# A nanobody against a bacterial N-acetylglucosamine transferase

The starting design is a 125-residue nanobody that sits against its target, a bacterial UDP-N-acetylglucosamine:LPS N-acetylglucosamine transferase, mainly through its CDR2 and CDR3 loops. Every structure and outcome here is a computed prediction, untested by experiment.

Target sequence: MKKDIKICLVGSSGGHLTHLYLLKDFWEEYDRFWVTFDKDDANSVLEYEKKYYCYFPTNRNIKNLFKNTMLAIKVLKKEKPDLIISSGAAVAVPFFYIGKLFGAKTVYLEVFDRIDSPTLTGKLVKPVTDKFLVQWEELEKIYKNSKNIGGIF

Starting binder: QVQLQESGGGTVQPGGSLKLSCSAAPETTLSDYNIGWFRQAPGQEREFVAGINGDLDLPYYADSVKGRFTISRDNAMNAVYLQMNSVKAEDTAVYYCAARSGVLFRKRPQYYDYWGQGTQVTVSS

Backbone model:
Amino acid sequence: MKKDIKICLVGSSGGHLTHLYLLKDFWEEYDRFWVTFDKDDANSVLEYEKKYYCYFPTNRNIKNLFKNTMLAIKVLKKEKPDLIISSGAAVAVPFFYIGKLFGAKTVYLEVFDRIDSPTLTGKLVKPVTDKFLVQWEELEKIYKNSKNIGGIF
Amino acid sequence: QVQLQESGGGTVQPGGSLKLSCSAAPETTLSDYNIGWFRQAPGQEREFVAGINGDLDLPYYADSVKGRFTISRDNAMNAVYLQMNSVKAEDTAVYYCAARSGVLFRKRPQYYDYWGQGTQVTVSS
Repeated sequence: MKKDIKICLVGSSGGHLTHLYLLKDFWEEYDRFWVTFDKDDANSVLEYEKKYYCYFPTNRNIKNLFKNTMLAIKVLKKEKPDLIISSGAAVAVPFFYIGKLFGAKTVYLEVFDRIDSPTLTGKLVKPVTDKFLVQWEELEKIYKNSKNIGGIF
Repeated sequence: QVQLQESGGGTVQPGGSLKLSCSAAPETTLSDYNIGWFRQAPGQEREFVAGINGDLDLPYYADSVKGRFTISRDNAMNAVYLQMNSVKAEDTAVYYCAARSGVLFRKRPQYYDYWGQGTQVTVSS
């Protein structure tokens, strides 16, 4: 990984965004931009951050999946990030698949409150995820080649 | 369980260079860990100097050492190096190598599970 990288952080608002924000030591020294929902909590947390707004709701919504795929193509072609990291939710899917096509490395963090069962988003991004991170031993057994990092709190 | 060994400490003149090494026994693969260099001057708290993410090889630097220090990893030698250039009197401290498992890099000492014994760096004319 080169020293001067650009990081794309993709997360819906709420808990998913909080999980990414808690990784501040990881991303704060690097050039970065966010993809999130245009909601009050996201806008407050990311007030001084460069951000793009994606379409919601994202779970089981084919129309917004298409719109977010087109957004991913536009944003990722413009920004050309070296690394894409996400905690979900479904908005991670188009960004990971399009990101791999553009040569980005992908890191997925399964959410903390999933102790022993995979999310649908986790299952869908696994084939295109270079580093798949879990926080619980039970998920480590389910996601082959994942890495248990313990709790992030 | 993980045993870290620092080496390369010593006395160096201001503006000079020194290279610190952090190594582990062969049963411990350092590339699986986030490795951090910390330093402690007398009467001071341990402070972050530089680190390298285990899985992604992303370097991290404290503001006070950016542009002067370079961290690197040599997987064949199972070692992490801290190249200290343009050293200053303020760099005088005991330097510790520390390891944290996982991909997520952290800068605070309490997040690191394994520590070396430290190596003294003294910057004096």

Numbering runs sequentially along each chain, without an antibody scheme. In CDR2, binder L56 rests on target F26 and V107, binder L58 meets target M1, I5, F26 and Y30, and binder D55 pairs with target K131 and K147. In CDR3, binder V103 lies against target L133, binder L104 against target L23 and I149, and binder K107 forms salt bridges with target E28 and E29.

Each candidate makes one or more swaps in the incumbent, the best binder so far, and is compared with it.

## The CDR2 loop

Q: What does D57Y, in CDR2, do?

A: The candidate ranks lower and is set aside. Binder D57 only grazes target M1, yet with tyrosine there is no reliable pose. So faint a contact does not explain the loss, though aspartate may help shape the loop.

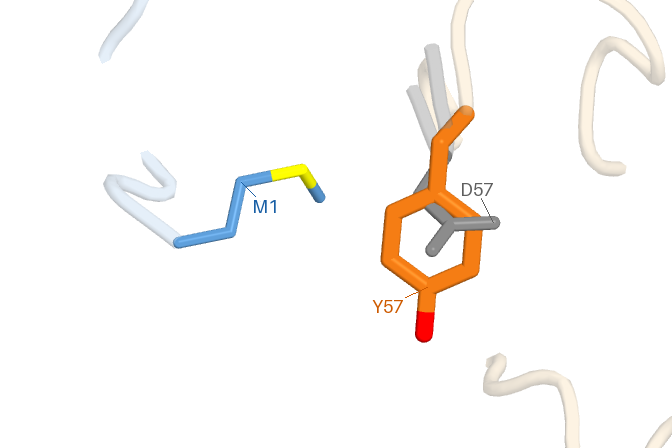
D57Y beside target M1, with the old side chain gray, the new one orange and the target blue. Only one of the repeated predictions is pictured each time, with dashes for its possible hydrogen bonds; the text goes by what most predictions agree on, which may be fewer bonds.

Q: And L58V, one position along?

A: Predicted affinity decreases sharply. Binder L58 nestles among target M1, I5, F26 and Y30, while the valine variant cannot be placed with confidence. Valine is also hydrophobic, but it is shorter and branches nearer the backbone, so it probably cannot fill the same space. Leucine stays.

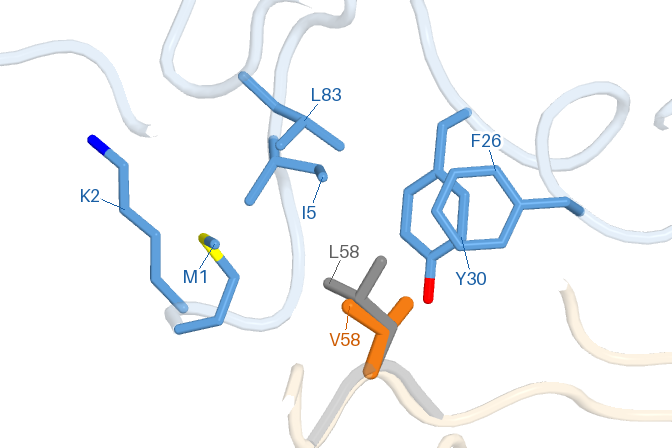
L58V laid onto the incumbent's pose, near target M1, I5, F26 and Y30.

Q: What happens when D55G removes a CDR2 side chain?

A: The swap is predicted to be tolerated, with no real change in rank. Binder D55 forms salt bridges with target K131 and K147, whereas glycine merely brushes K131. Binder Y60 also loses its packing against target E29. These salt bridges apparently add little net benefit, as is common where water competes for charges. The incumbent keeps D55.

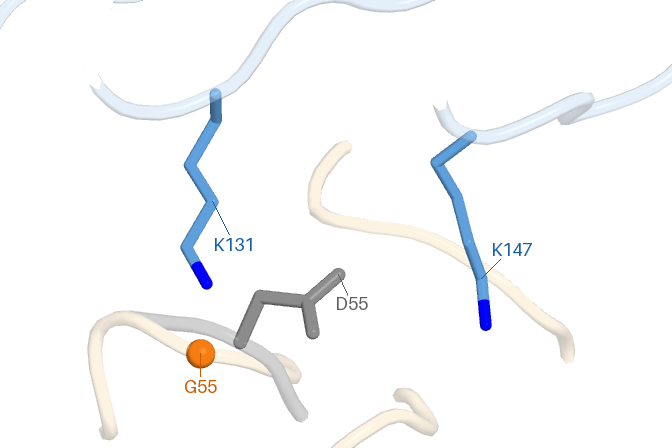
D55G with target K131 and K147.

## CDR3 and CDR1

Q: How does G102K + V103I + L104A fare in CDR3?

A: It ranks far lower, has no dependable pose and is dropped. In the incumbent, binder G102 skims target K147 and I149, while binder V103 and L104 cover target L133, L23 and I149. Alanine may leave that hydrophobic surface bare, or the two larger residues may crowd it; the three effects cannot be separated.

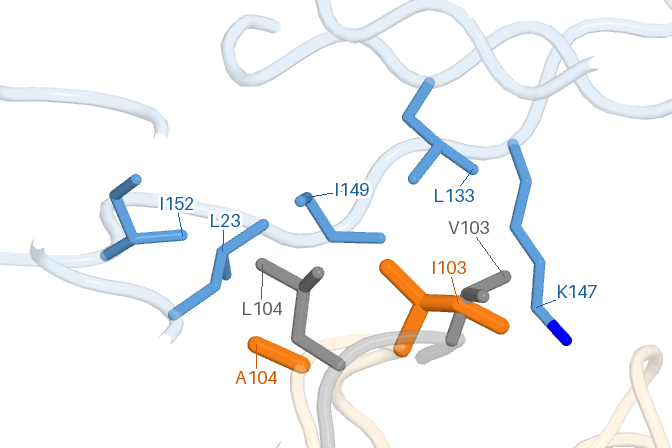
L104A and V103I with target L23, L133, K147, I149 and I152.

Q: What comes of adding a positive charge to CDR1 with T28R?

A: The ranking is about the same, and the swap is not kept. Neither threonine nor arginine makes a lasting contact with the target, so the new charge seems to have no partner.

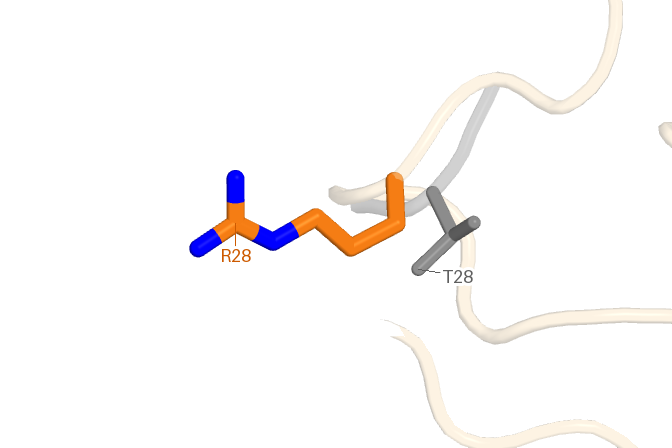
T28R, with no target residue close enough to draw.

## The loops around target F26 and K147

Q: What if arginine goes into CDR2 instead, as L56R?

A: This is predicted to be severely damaging. Binder L56 lies on target F26 and V107, and with arginine no convincing pose emerges. Pressing a charge against these nonpolar groups would probably strip away its water with little in return. The incumbent stands.

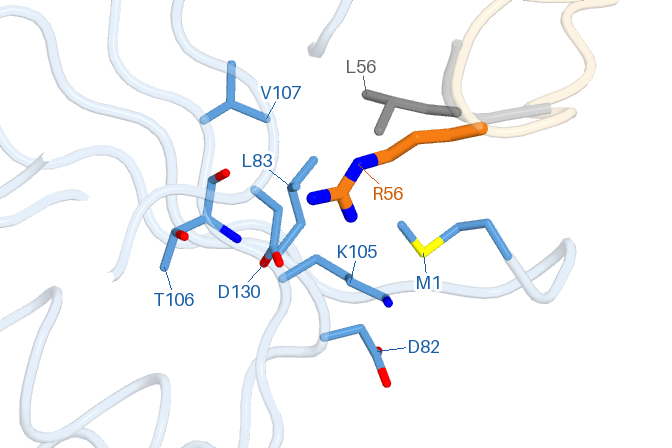
L56R laid onto the incumbent's pose, near target M1, D82, L83 and V107.

Q: Where does D32S, in CDR1, leave the design?

A: Predicted affinity is essentially unchanged. Binder D32 has a backbone hydrogen bond to target K147, a residue that serine only just reaches. Neither that bond nor the negative charge appears essential here, but without a gain, D32 remains.

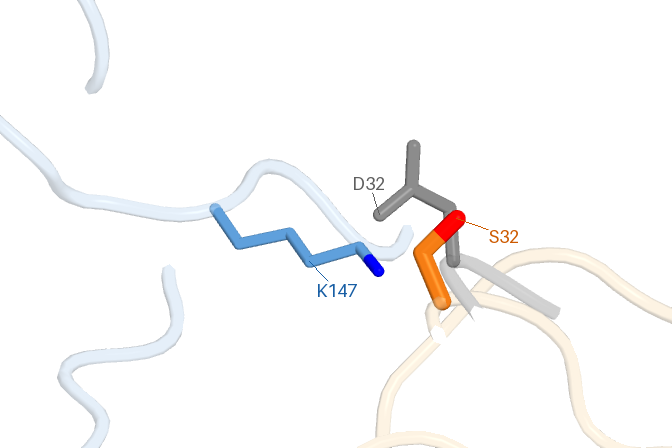
D32S beside target K147.

Q: What follows from L58T + G102N + F105Q, across CDR2 and CDR3?

A: The candidate ranks far lower and is discarded. Binder L58 fills its hydrophobic site, whereas binder G102 lightly touches target K147 and I149, and binder F105 does the same at target D25 and F26. The more polar variant has no trustworthy pose. Given L58V, the short threonine is a reasonable suspect, although this candidate does not isolate it.

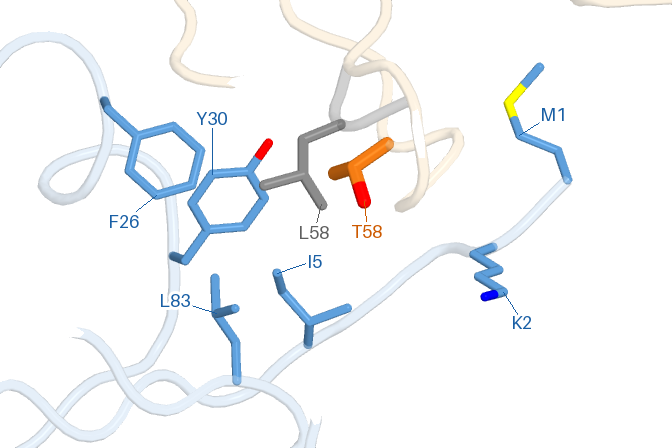
L58T among target M1, I5, F26 and Y30.

Q: How does CDR2 respond to L56A?

A: Predicted affinity decreases steeply, so leucine is retained. The alanine variant has no secure placement, and a lone methyl group is unlikely to span target F26 and V107 as leucine does. Taken with L56R, this suggests that the position needs both bulk and nonpolar character.

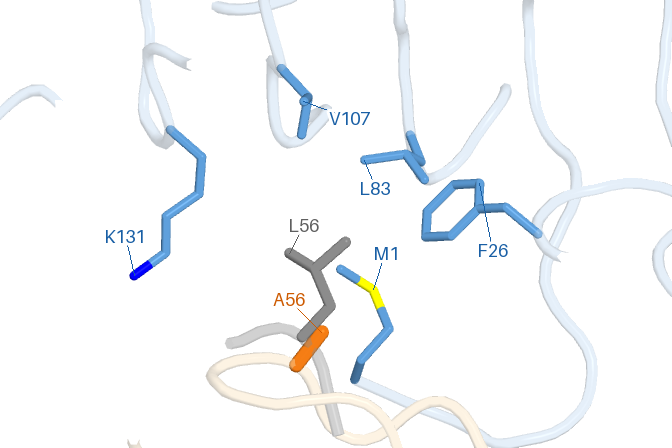
L56A laid onto the incumbent's pose, near target F26, L83 and V107.

Q: What about D55E + L58Y in CDR2, combined with R106F in CDR3?

A: Together they are predicted to be highly damaging, and none is kept. The swaps alter the salt-bridging binder D55, the well-packed binder L58, and binder R106, which hydrogen-bonds to the backbone of target L22 and I152. Phenylalanine cannot supply those bonds, and tyrosine may overfill leucine's site. With three changes and no reliable pose, both explanations remain tentative.

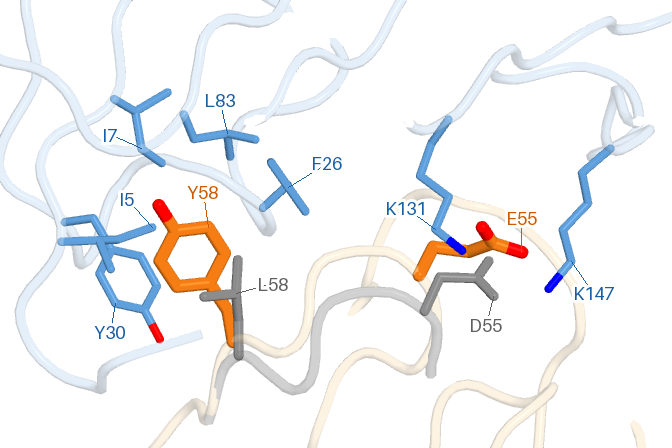
L58Y and D55E laid onto the incumbent's pose, near target I5, F26, Y30, K131 and K147.

## Facing the target's strands

Q: What is the effect of V103F in CDR3?

A: It ranks lower, and valine stays. Binder V103 sits against L133 on a target strand, while the phenylalanine variant's position is uncertain. The ring may be too large for the available room, however well its chemistry matches a leucine.

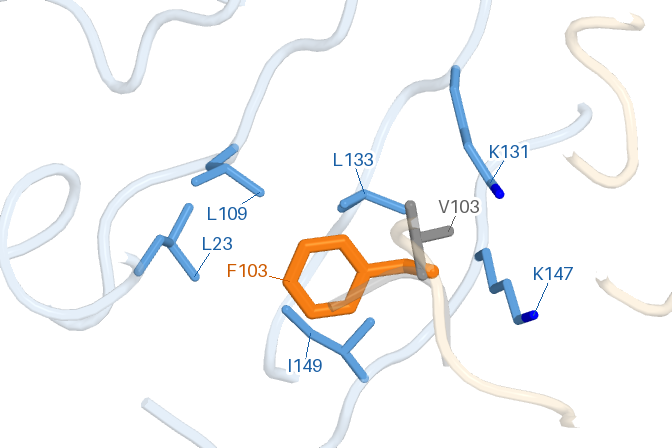
V103F with target L23, L109, L133 and I149.

Q: How does L56W + Y60H + L104M, spanning CDR2 and CDR3, turn out?

A: Predicted affinity increases, and this candidate becomes the incumbent. Binder W56 keeps leucine's contacts with target F26 and V107 and adds target L83 and K131. Binder H60 still leans on target F26, but loses tyrosine's hydrogen bond to that residue's backbone and its packing against target E29 and Y30. Binder M104 retains target L23 and trades target I149 for F26 and L133. Elsewhere, binder K66 now meets target E29.

A broad indole and a flexible methionine plausibly cover the hydrophobic surface more fully, but no single swap can claim the gain.

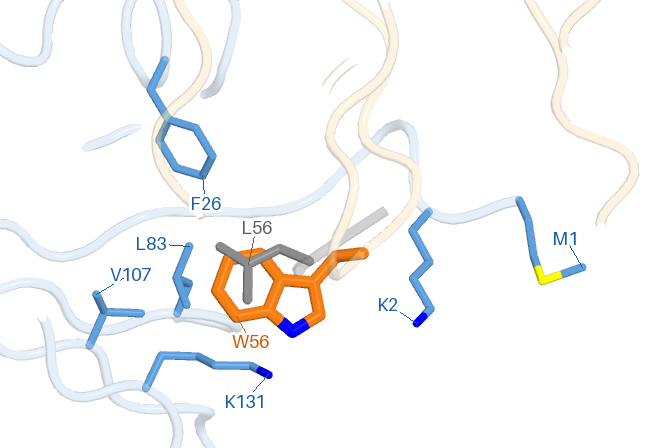
L56W with target M1, F26, L83, V107 and K131.

## CDR1 and the flank of CDR2

Q: What does N34D, in CDR1, do to this incumbent?

A: The swap is predicted to be advantageous and is carried forward. Neither asparagine nor aspartate touches the target consistently, so the contacts offer no explanation. An effect on loop shape or longer-range electrostatics is possible.

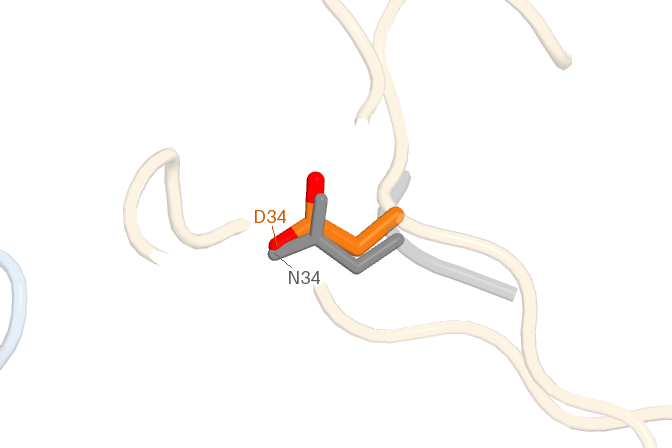
N34D, with no target residue near enough to show.

Q: And P59T, in CDR2?

A: The candidate ranks far lower, so proline remains. Threonine preserves the backbone hydrogen bond to target Y30 but loses proline's packing against target K3. Binder H60 gains contact with target Y30, while binder W56 parts from target F26 and binder V103 from target K147. Proline restricts its own backbone, and these scattered changes suggest that it helps position the whole loop.

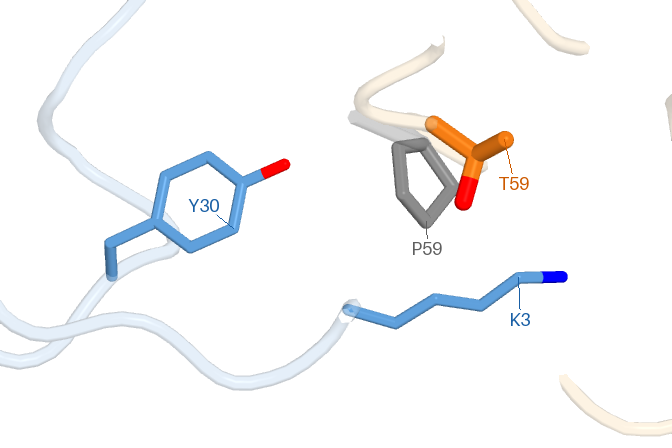
P59T with target K3 and Y30.

## Along CDR3

Q: What happens when V103P puts a proline into CDR3?

A: Predicted affinity increases greatly, making this the new incumbent. Binder V103 touches target L133 and K147, and proline keeps only L133. Meanwhile binder D32 and G102 gain backbone hydrogen bonds to target K147, and binder D55 loses its salt bridge to that lysine. The compact ring may hold CDR3 in a shape suited to those bonds, without the crowding suspected for phenylalanine.

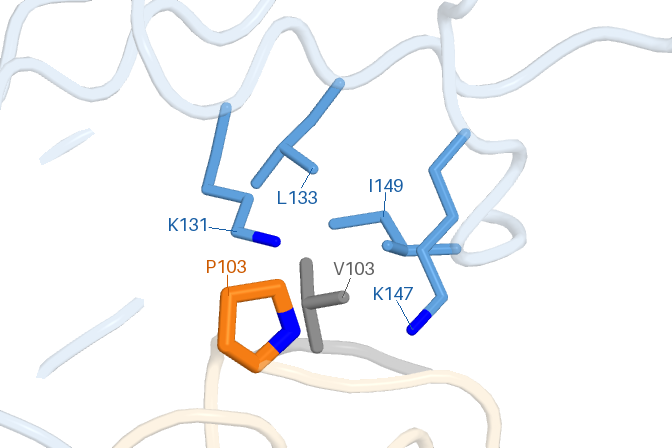
V103P with target K131, L133, K147 and I149.

Q: What does M104P + R106P + K107L do in the same loop?

A: It is predicted to be very damaging and is rejected. Binder M104 now contacts target L23, F26, I85 and I149. Binder R106 bonds to the backbone of target L22 and I152 and pairs with target D25, while binder K107 engages target D25, E28 and E29. The variant has no credible pose. Losing methionine's reach and both positive charges could explain this, as could distortion from two more prolines.

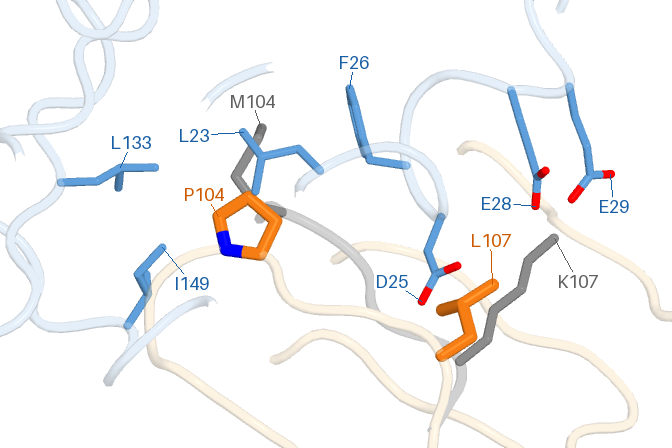
M104P and K107L laid onto the incumbent's pose, near target L23, D25, F26, E28 and E29.

## The whole interface

The best design carries N34D + L56W + Y60H + V103P + L104M. It ranks far higher than the start, and its interface is predicted with confidence.

Final binder: QVQLQESGGGTVQPGGSLKLSCSAAPETTLSDYDIGWFRQAPGQEREFVAGINGDWDLPHYADSVKGRFTISRDNAMNAVYLQMNSVKAEDTAVYYCAARSGPMFRKRPQYYDYWGQGTQVTVSS

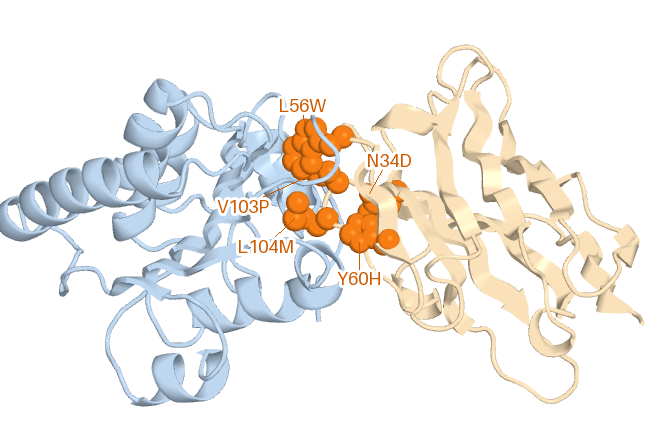
The final complex, with the target pale blue, the binder pale orange and the side chains that differ from the start as orange spheres.

The predictions favor a binder that surrounds target F26 with well-fitted hydrophobic side chains: a large one at binder position 56, leucine at 58 and a long, flexible one at 104. W56 and M104 earn their support only jointly with H60. Proline is favored at binder positions 59 and 103, probably for loop shape, and aspartate at 34 for reasons the contacts leave open.

Around that core, the modelled interface uses binder R106 and K107 to meet the acidic target D25, E28 and E29, although these two are only ever replaced alongside other swaps. Hydrogen bonds extend it along target K147 to I149. Binder positions 28, 32 and 55 look more forgiving, at least in the starting design.

The predictions argue against a small or charged residue at binder position 56, a shorter one at 58, a bulky aromatic at 57 or 103, threonine in place of P59, and stripping CDR3 of its long and positively charged side chains together.